# Mutations in an antibody Fv against an ESAT-6-like protein

The target, an ESAT-6-like protein: MSGQILVNFQTISQAAQDVRSTANNIRRQLDELEAGVAKIATSWEGQAQEAYRAKQAEWDQRANSMQQTLEAIAKALDSAAQNYQATEQKNASIWGG

The starting Fv, numbered sequentially along each chain: VH: QVQLQESGPGLVKPSETLSLTCTVSGYSILQVDYWGWIRQPPGKGLEWIGSILVGGKKLYNPSLKTRVTISVDTSKNQFSLKLSSVTAADTAVYYCAREHRPKDSDGHYGVGAFDIWGQGTMVTVSS VL: QSALTQPPSASGSPGQSVTISCTGTSSNVGLFDDVSWYQQHPGKAPKLMIYEGSNRPSGVPDRFSGSKSGNTASLTVSGLQAEDEADYYCSSKDFKRLRVFGGGTKLTVL

Structure prediction before any mutation:
Amino acid sequence: MSGQILVNFQTISQAAQDVRSTANNIRRQLDELEAGVAKIATSWEGQAQEAYRAKQAEWDQRANSMQQTLEAIAKALDSAAQNYQATEQKNASIWGG
Amino acid sequence: QVQLQESGPGLVKPSETLSLTCTVSGYSILQVDYWGWIRQPPGKGLEWIGSILVGGKKLYNPSLKTRVTISVDTSKNQFSLKLSSVTAADTAVYYCAREHRPKDSDGHYGVGAFDIWGQGTMVTVSS
Amino acid sequence: QSALTQPPSASGSPGQSVTISCTGTSSNVGLFDDVSWYQQHPGKAPKLMIYEGSNRPSGVPDRFSGSKSGNTASLTVSGLQAEDEADYYCSSKDFKRLRVFGGGTKLTVL
């Protein structure tokens, strides 16, 4: 059994879609957390508010990097799916003879 | 009934600072909303300037970031825009707007959109 | 140059349907359901017509609908009426939550 037969462009394309769906879910959960904390933070003053804002900025950088990584993975999966599709089409034309 | 109203000078000299205030009536700016500034040069499209969530983040358009400051005065229920070092390219109608995140039926906040806008105020940059 | 591309104009006759496109990237259109649409009549402030890709605020007629395919969001206006003649803008957010507006589409009702 060939590994090309077990792995096709539609299976890889599904994985790309799953990565993108996960990225969307994570983004919405982070937006919900932002809303919840902002309600509480409006009553904070001085040093507590400053410490919170510093931690929030750090967290936002990590969340942004994670979402960029997920998109990079999805794009790589799209490219892999296109490569498998092209290989399958080439193999089909060879066997025609 | 929620209303937003821009105020400030309509004429600003080049190299000076454009300063506008948005007064929010009928709604607290302490609610979990982003408060935004958007501008529109005459005959042109909308350009987002920046937004602020009170208790949260300040976000600025990268093309303007070095010149923009958005601030909040919670005691007056106002938020303000300062844009420094203006040129003729900054001539535009300036809008303030609320970016509201409605909750769904499960109580989760949705993605925000600018649902309430001020009337807009024309600011001309001229000698 | 806007990060969201709209056709500069669109037109249709009363009663017809018109679709206005808004093309971006996976980071600002394709991955997320963040697209909103605004209608602007001359001399007036923009009005929110669609949020979260396909939702209508209260008071917006159901002949306005939003959809998405890949990196292109679309606003469809069915049953065109003279009052629909206006400029239409799409808007979204990228990974960093930075907001962006499309360049706008002038819709003419013939």

All structures and binding outcomes here are computed predictions, and none has been checked by experiment.

## Light R97→E

What happens when light R97→E reverses a charge in CDR-L3?

Result: The mutant is predicted to bind more weakly, so the starting design remains the current lead. Light R97 forms a salt bridge with target D31 and hydrogen bonds with target Q67 and the backbone of target R27, lying against R27 despite their shared charge. The glutamate cannot be placed reliably, so repulsion from target D31 is only a plausible explanation.

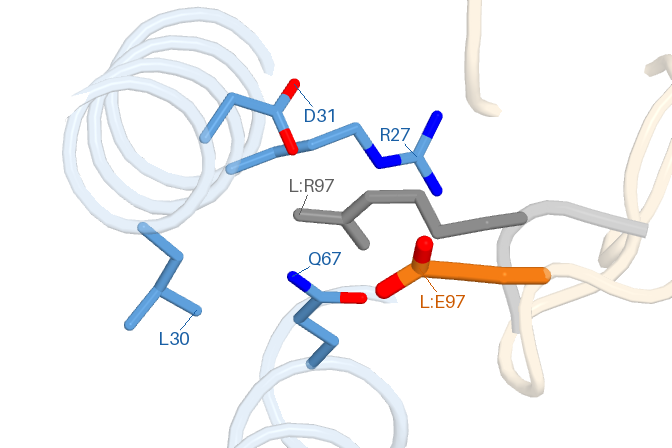
Light R97→E, with the old side chain in gray, the new one in orange, and target R27, L30, D31 and Q67 in blue. Each close-up shows one of several predicted models, with close polar atoms joined by dashes; the text goes by what most predictions agree on, which may be fewer bonds.

## Heavy V111→R

How does heavy V111→R, a long charged side chain in CDR-H3, fare?

Result: Predicted binding is about the same, and valine stays. The valine rests on target R28, whereas the arginine lies against target R27 and forms a salt bridge with target D31. Light R97 gains a salt bridge to target E34, but heavy K57 loses its own, and heavy R101 and light S26 lose hydrogen bonds. These losses and the nearby positive charge of target R27 may cancel the gains.

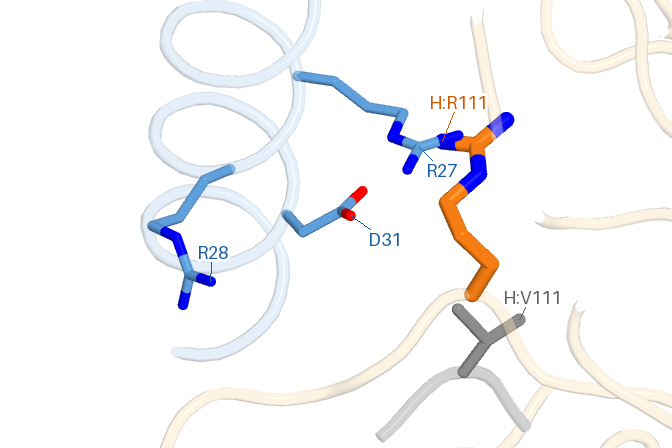
Heavy V111→R beside target R27, R28 and D31.

## Heavy G55→L and heavy V111→P

What comes of pairing heavy G55→L in CDR-H2 with heavy V111→P in CDR-H3?

Result: The calculation has no real preference, and neither mutation is kept. Heavy G55 only grazes the target, while leucine settles against target A41, T42 and Q49. Proline preserves the valine's contact with target R28. Heavy L53 loses its packing on target A38, so the pair may simply trade one contact patch for another.

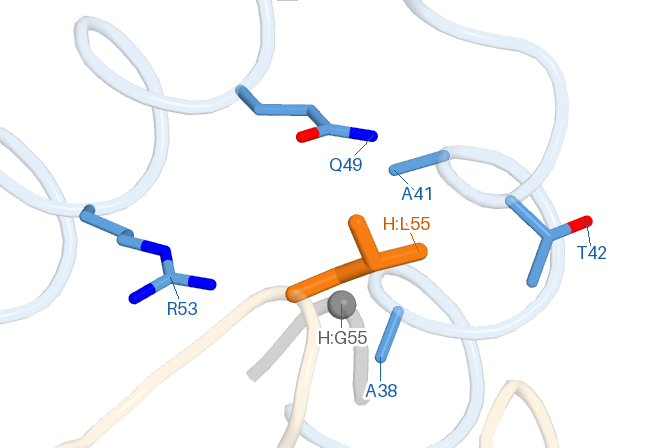
Heavy G55→L with target A38, A41, T42, Q49 and R53.

## Heavy H108→N

Does heavy H108→N in CDR-H3 make a difference?

Result: This mutant is computed to be roughly level with the current lead, which stands. Both histidine and asparagine merely brush target E32, suggesting that neither contributes much. Nearby, heavy R101 gains packing against target D31 as heavy Y109 loses it against target A35.

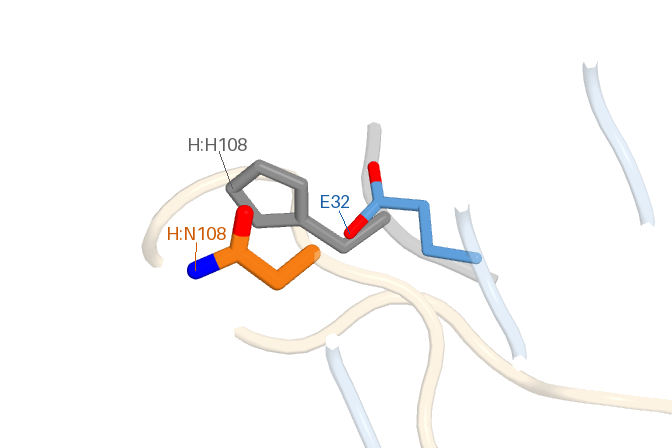
Heavy H108→N near target E32.

## Heavy L53→K and light D33→R

What if heavy L53→K in CDR-H2 and light D33→R in CDR-L1 add positive charge together?

Result: The calculation strongly disfavors the pair, and it is dropped. In the current lead, heavy L53 sits against target E34 and A38, and light D33 lies at the edge of target N24 and R28. Neither new residue has a dependable modelled position. Lysine may spoil a nonpolar contact and arginine may be repelled by target R28, but their effects cannot be separated.

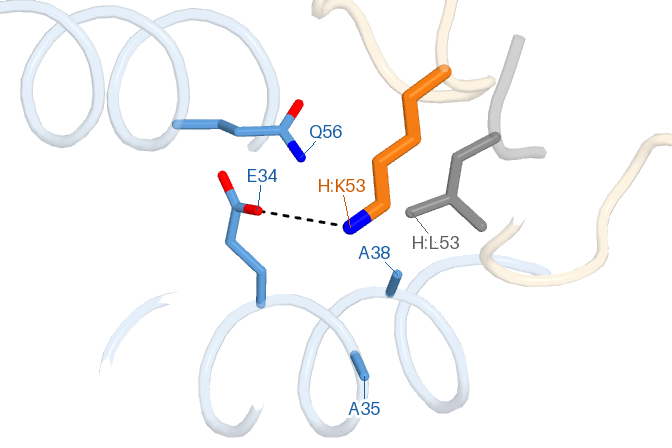
Heavy L53→K with target E34, A35, A38 and Q56.

## Heavy G55→Q

What does heavy G55→Q do on its own in CDR-H2?

Result: Expected binding hardly changes, so glycine is retained. Where glycine skims the surface, glutamine packs against target A38, A41 and T42 and hydrogen bonds to target Q49. The backbone of heavy V54 also gains a hydrogen bond to target R53. The added contacts do not explain the flat outcome, though ordering a flexible side chain may offset them.

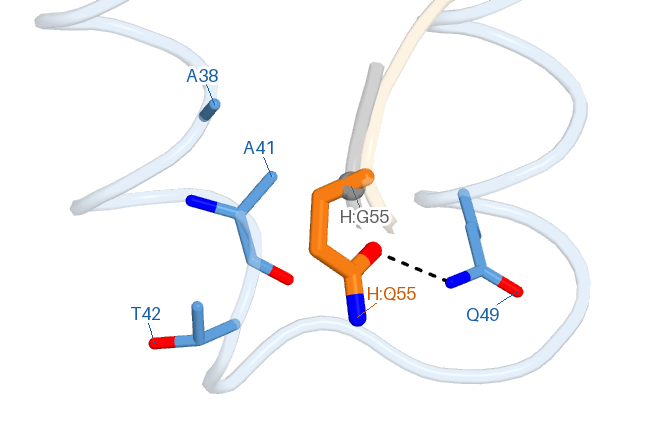
Heavy G55→Q alongside target A38, A41, T42 and Q49.

## Heavy V54→F and light D34→M

How does the design respond to heavy V54→F in CDR-H2 with light D34→M in CDR-L1?

Result: It is predicted to bind far more weakly, and both mutations are discarded. Heavy V54 makes only glancing contact with target A38 and T42, while light D34 forms a salt bridge with target R27. The placement of the new residues is uncertain. Neutral methionine cannot keep that salt bridge, but the bulk of phenylalanine could also be responsible.

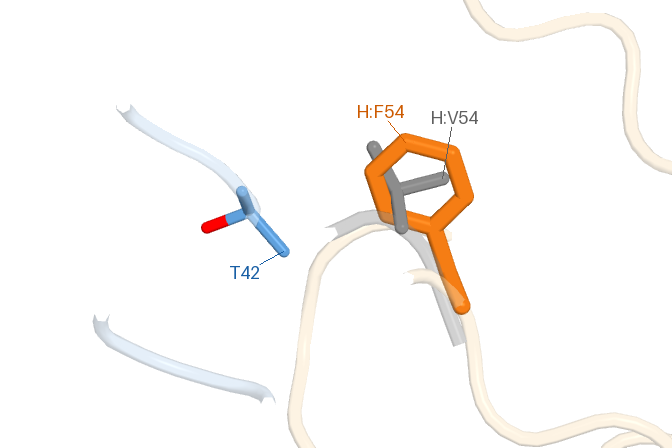
Heavy V54→F near target T42.

## Light F32→L

What follows when light F32→L replaces an aromatic ring in CDR-L1?

Result: The mutant is predicted to bind more tightly and becomes the current lead. Leucine covers target A23, N24 and R27 just as phenylalanine does, and neighboring light D33 now packs against target N24. The smaller side chain may let the loop sit closer to the helix.

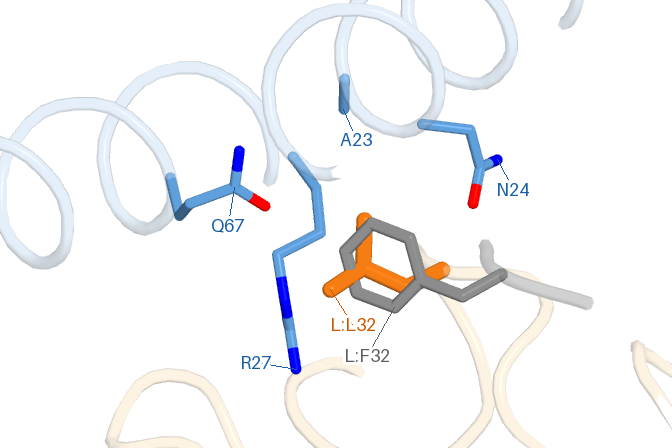
Light F32→L with target A23, N24, R27 and Q67.

## Light D33→Q

With light L32 in place, what is the effect of light D33→Q next to it?

Result: Weaker binding is predicted, so aspartate stays. Light D33 rests against target N24 and hydrogen bonds to it through its own backbone. Glutamine makes no lasting contact with the target, and heavy R101 loses its hydrogen bond to the backbone of target D31. A short, acidic side chain may suit this spot near target R28 better.

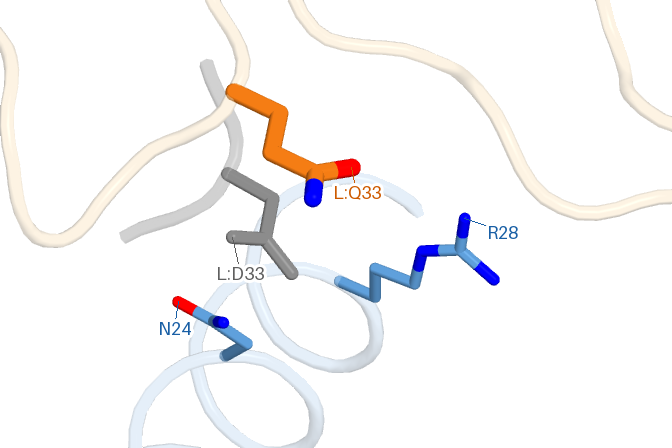
Light D33→Q beside target N24 and R28.

## Heavy G56→R

How does CDR-H2 take heavy G56→R?

Result: The mutation is disfavored by the calculation and is not kept. The glycine backbone hydrogen bonds to target R53. Arginine instead lies across target V37 and A38 and pairs with target D60, and the Fv shifts on the target. Some contacts appear elsewhere, but heavy K57 loses its salt bridge to target D60 and its packing on target Q56. The arginine seems to displace its neighbor from an existing interaction.

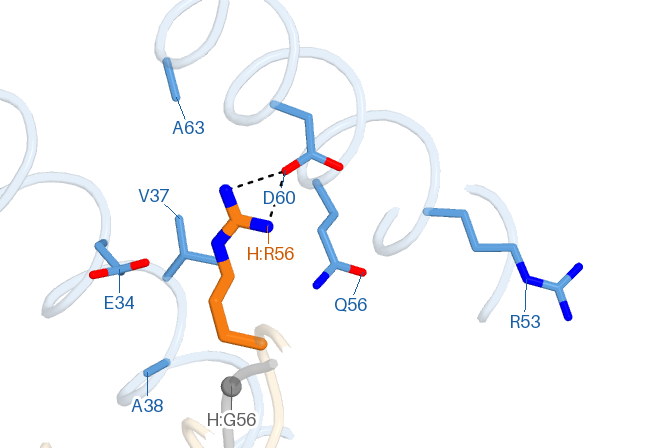
Heavy G56→R among target E34, V37, A38, R53, Q56, D60 and A63.

## Heavy V111→Y

What does heavy V111→Y, an aromatic residue in CDR-H3, do?

Result: The calculation favors this mutant, making it the current lead. Tyrosine keeps the valine's contact with target R28, extends over target R27, and hydrogen bonds to both the side chain and backbone of target N24. A ring that can lie along arginines while offering a hydroxyl appears to outweigh the hydrogen bonds lost at heavy R101, heavy Y109 and light S26.

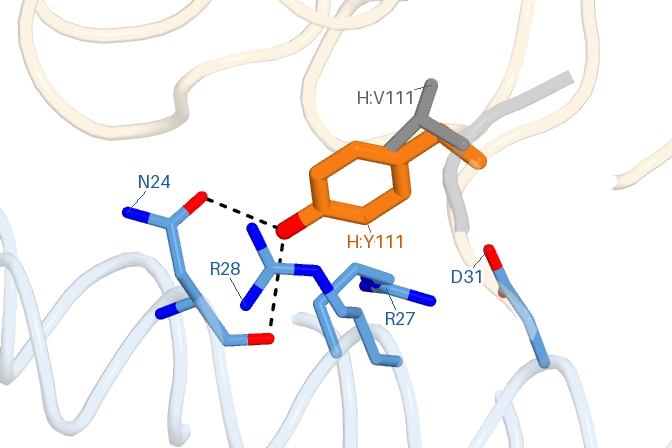
Heavy V111→Y with target N24, R27, R28 and D31.

## Heavy Y111→E and light F95→L

Where does combining heavy Y111→E with light F95→L in CDR-L3 leave the design?

Result: Predicted binding is much weaker, and the current lead is unchanged. Glutamate still touches target R27, but gives up the tyrosine's contacts with target N24 and R28 and sits near the like-charged target D31. Light F95 rests on target Q68, whereas leucine meets target Q67 and makes a backbone hydrogen bond to target R27. The glutamate offers the more obvious explanation, although neither mutation is tested alone.

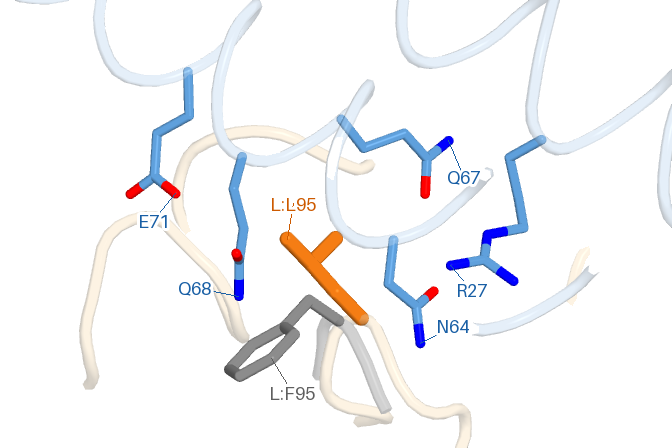
Light F95→L with target R27, N64, Q67, Q68 and E71.

## Heavy V32→G and light F95→Y

What about heavy V32→G in CDR-H1 together with light F95→Y in CDR-L3?

Result: Tighter binding is predicted, and both mutations pass into the current lead. Glycine gives up most of the valine's contact with target A35 and K39, while tyrosine rests on target Q68 as phenylalanine does. Elsewhere, light L32 reaches target Q67 and light E52 forms a salt bridge with target R28. The benefit may therefore be indirect, and it cannot be assigned to either mutation.

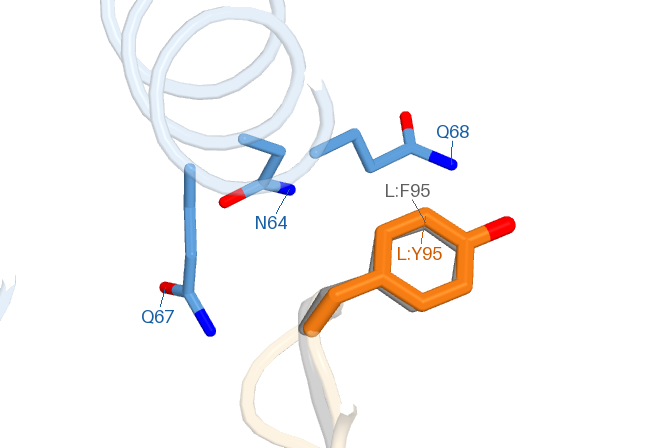
Light F95→Y beside target N64, Q67 and Q68.

## Light D33→M and light R97→Y

What happens if light D33→M and light R97→Y remove charges from CDR-L1 and CDR-L3?

Result: This mutant is heavily disfavored by the calculation and is set aside. Methionine fails to hold the aspartate's contacts with target N24. Tyrosine stays against target R27 but lacks the arginine's salt bridge to target D31. Light S26 and S27 also let go of target E71, although light S26 gains a backbone hydrogen bond to target K75. Either mutation could contribute to the decline.

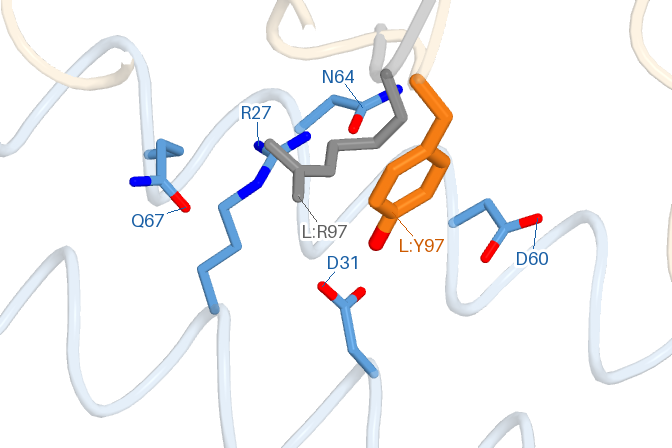
Light R97→Y with target R27, D31, D60, N64 and Q67.

## Light D33→T

How does light D33→T, a small polar substitution in CDR-L1, compare?

Result: It is predicted to bind far more weakly, so aspartate is kept. Threonine, like aspartate, packs against and hydrogen bonds to target N24, so the local contacts do not explain the drop. Light L31 and L32 lose contact with target Q67, and light S26 loses packing on target E71. Removing the charge or changing the side chain's shape may alter how the loop sits.

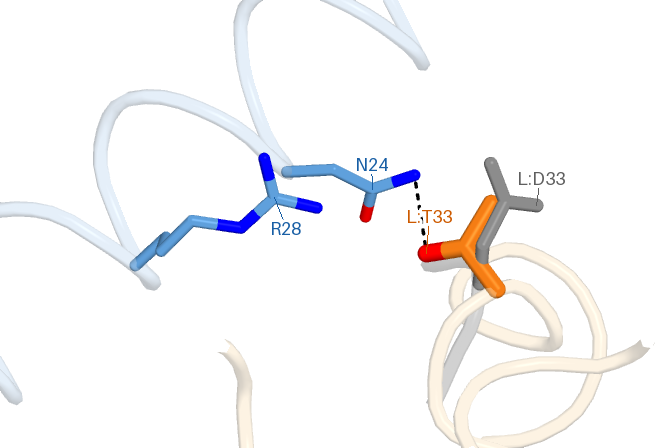
Light D33→T near target N24 and R28.

## Light F32→L, heavy V111→Y, heavy V32→G and light F95→Y

The best design overall carries these four mutations. It is predicted to bind far more tightly than the start, and its interface is modelled with confidence.

Its sequence: VH: QVQLQESGPGLVKPSETLSLTCTVSGYSILQGDYWGWIRQPPGKGLEWIGSILVGGKKLYNPSLKTRVTISVDTSKNQFSLKLSSVTAADTAVYYCAREHRPKDSDGHYGYGAFDIWGQGTMVTVSS VL: QSALTQPPSASGSPGQSVTISCTGTSSNVGLLDDVSWYQQHPGKAPKLMIYEGSNRPSGVPDRFSGSKSGNTASLTVSGLQAEDEADYYCSSKDYKRLRVFGGGTKLTVL

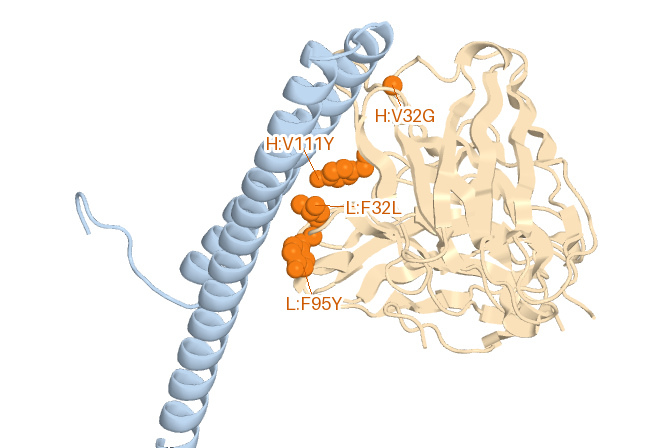
The whole final complex, with the target in pale blue, the binder in pale orange and the side chains that differ from the start as orange spheres.

## What does this target want from a binder?

The predictions favor close packing and complementary charges around target N24, R27, R28 and D31. Tyrosine is the preferred residue of those tried at heavy 111, where it spans both arginines and hydrogen bonds to target N24. Leucine is preferred to phenylalanine at light 32. Light R97 supplies a positive partner for target D31, and light E52 a negative one for target R28. Light 33 is best left as aspartate, since every mutant that replaces it is disfavored.

On one side of this patch, light S26, S27, L31 and Y95 bring small polar, aliphatic and aromatic residues to target Q67, Q68, E71 and K75. Light Y95 is favored together with heavy G32, with neither assessed alone. On the other side, heavy Y34 and L53 cover target E34, the backbones of heavy G55 and G56 hydrogen bond to target Y52 and R53, and heavy K57 pairs with target E34 and D60.

The calculations argue against acidic side chains near target D31 and against arginine at heavy 56. They also suggest keeping heavy L53 and light D34, though that evidence comes only from paired mutations. Extra contact alone is not enough: larger residues at heavy 55 touch more of the target with no predicted gain in binding.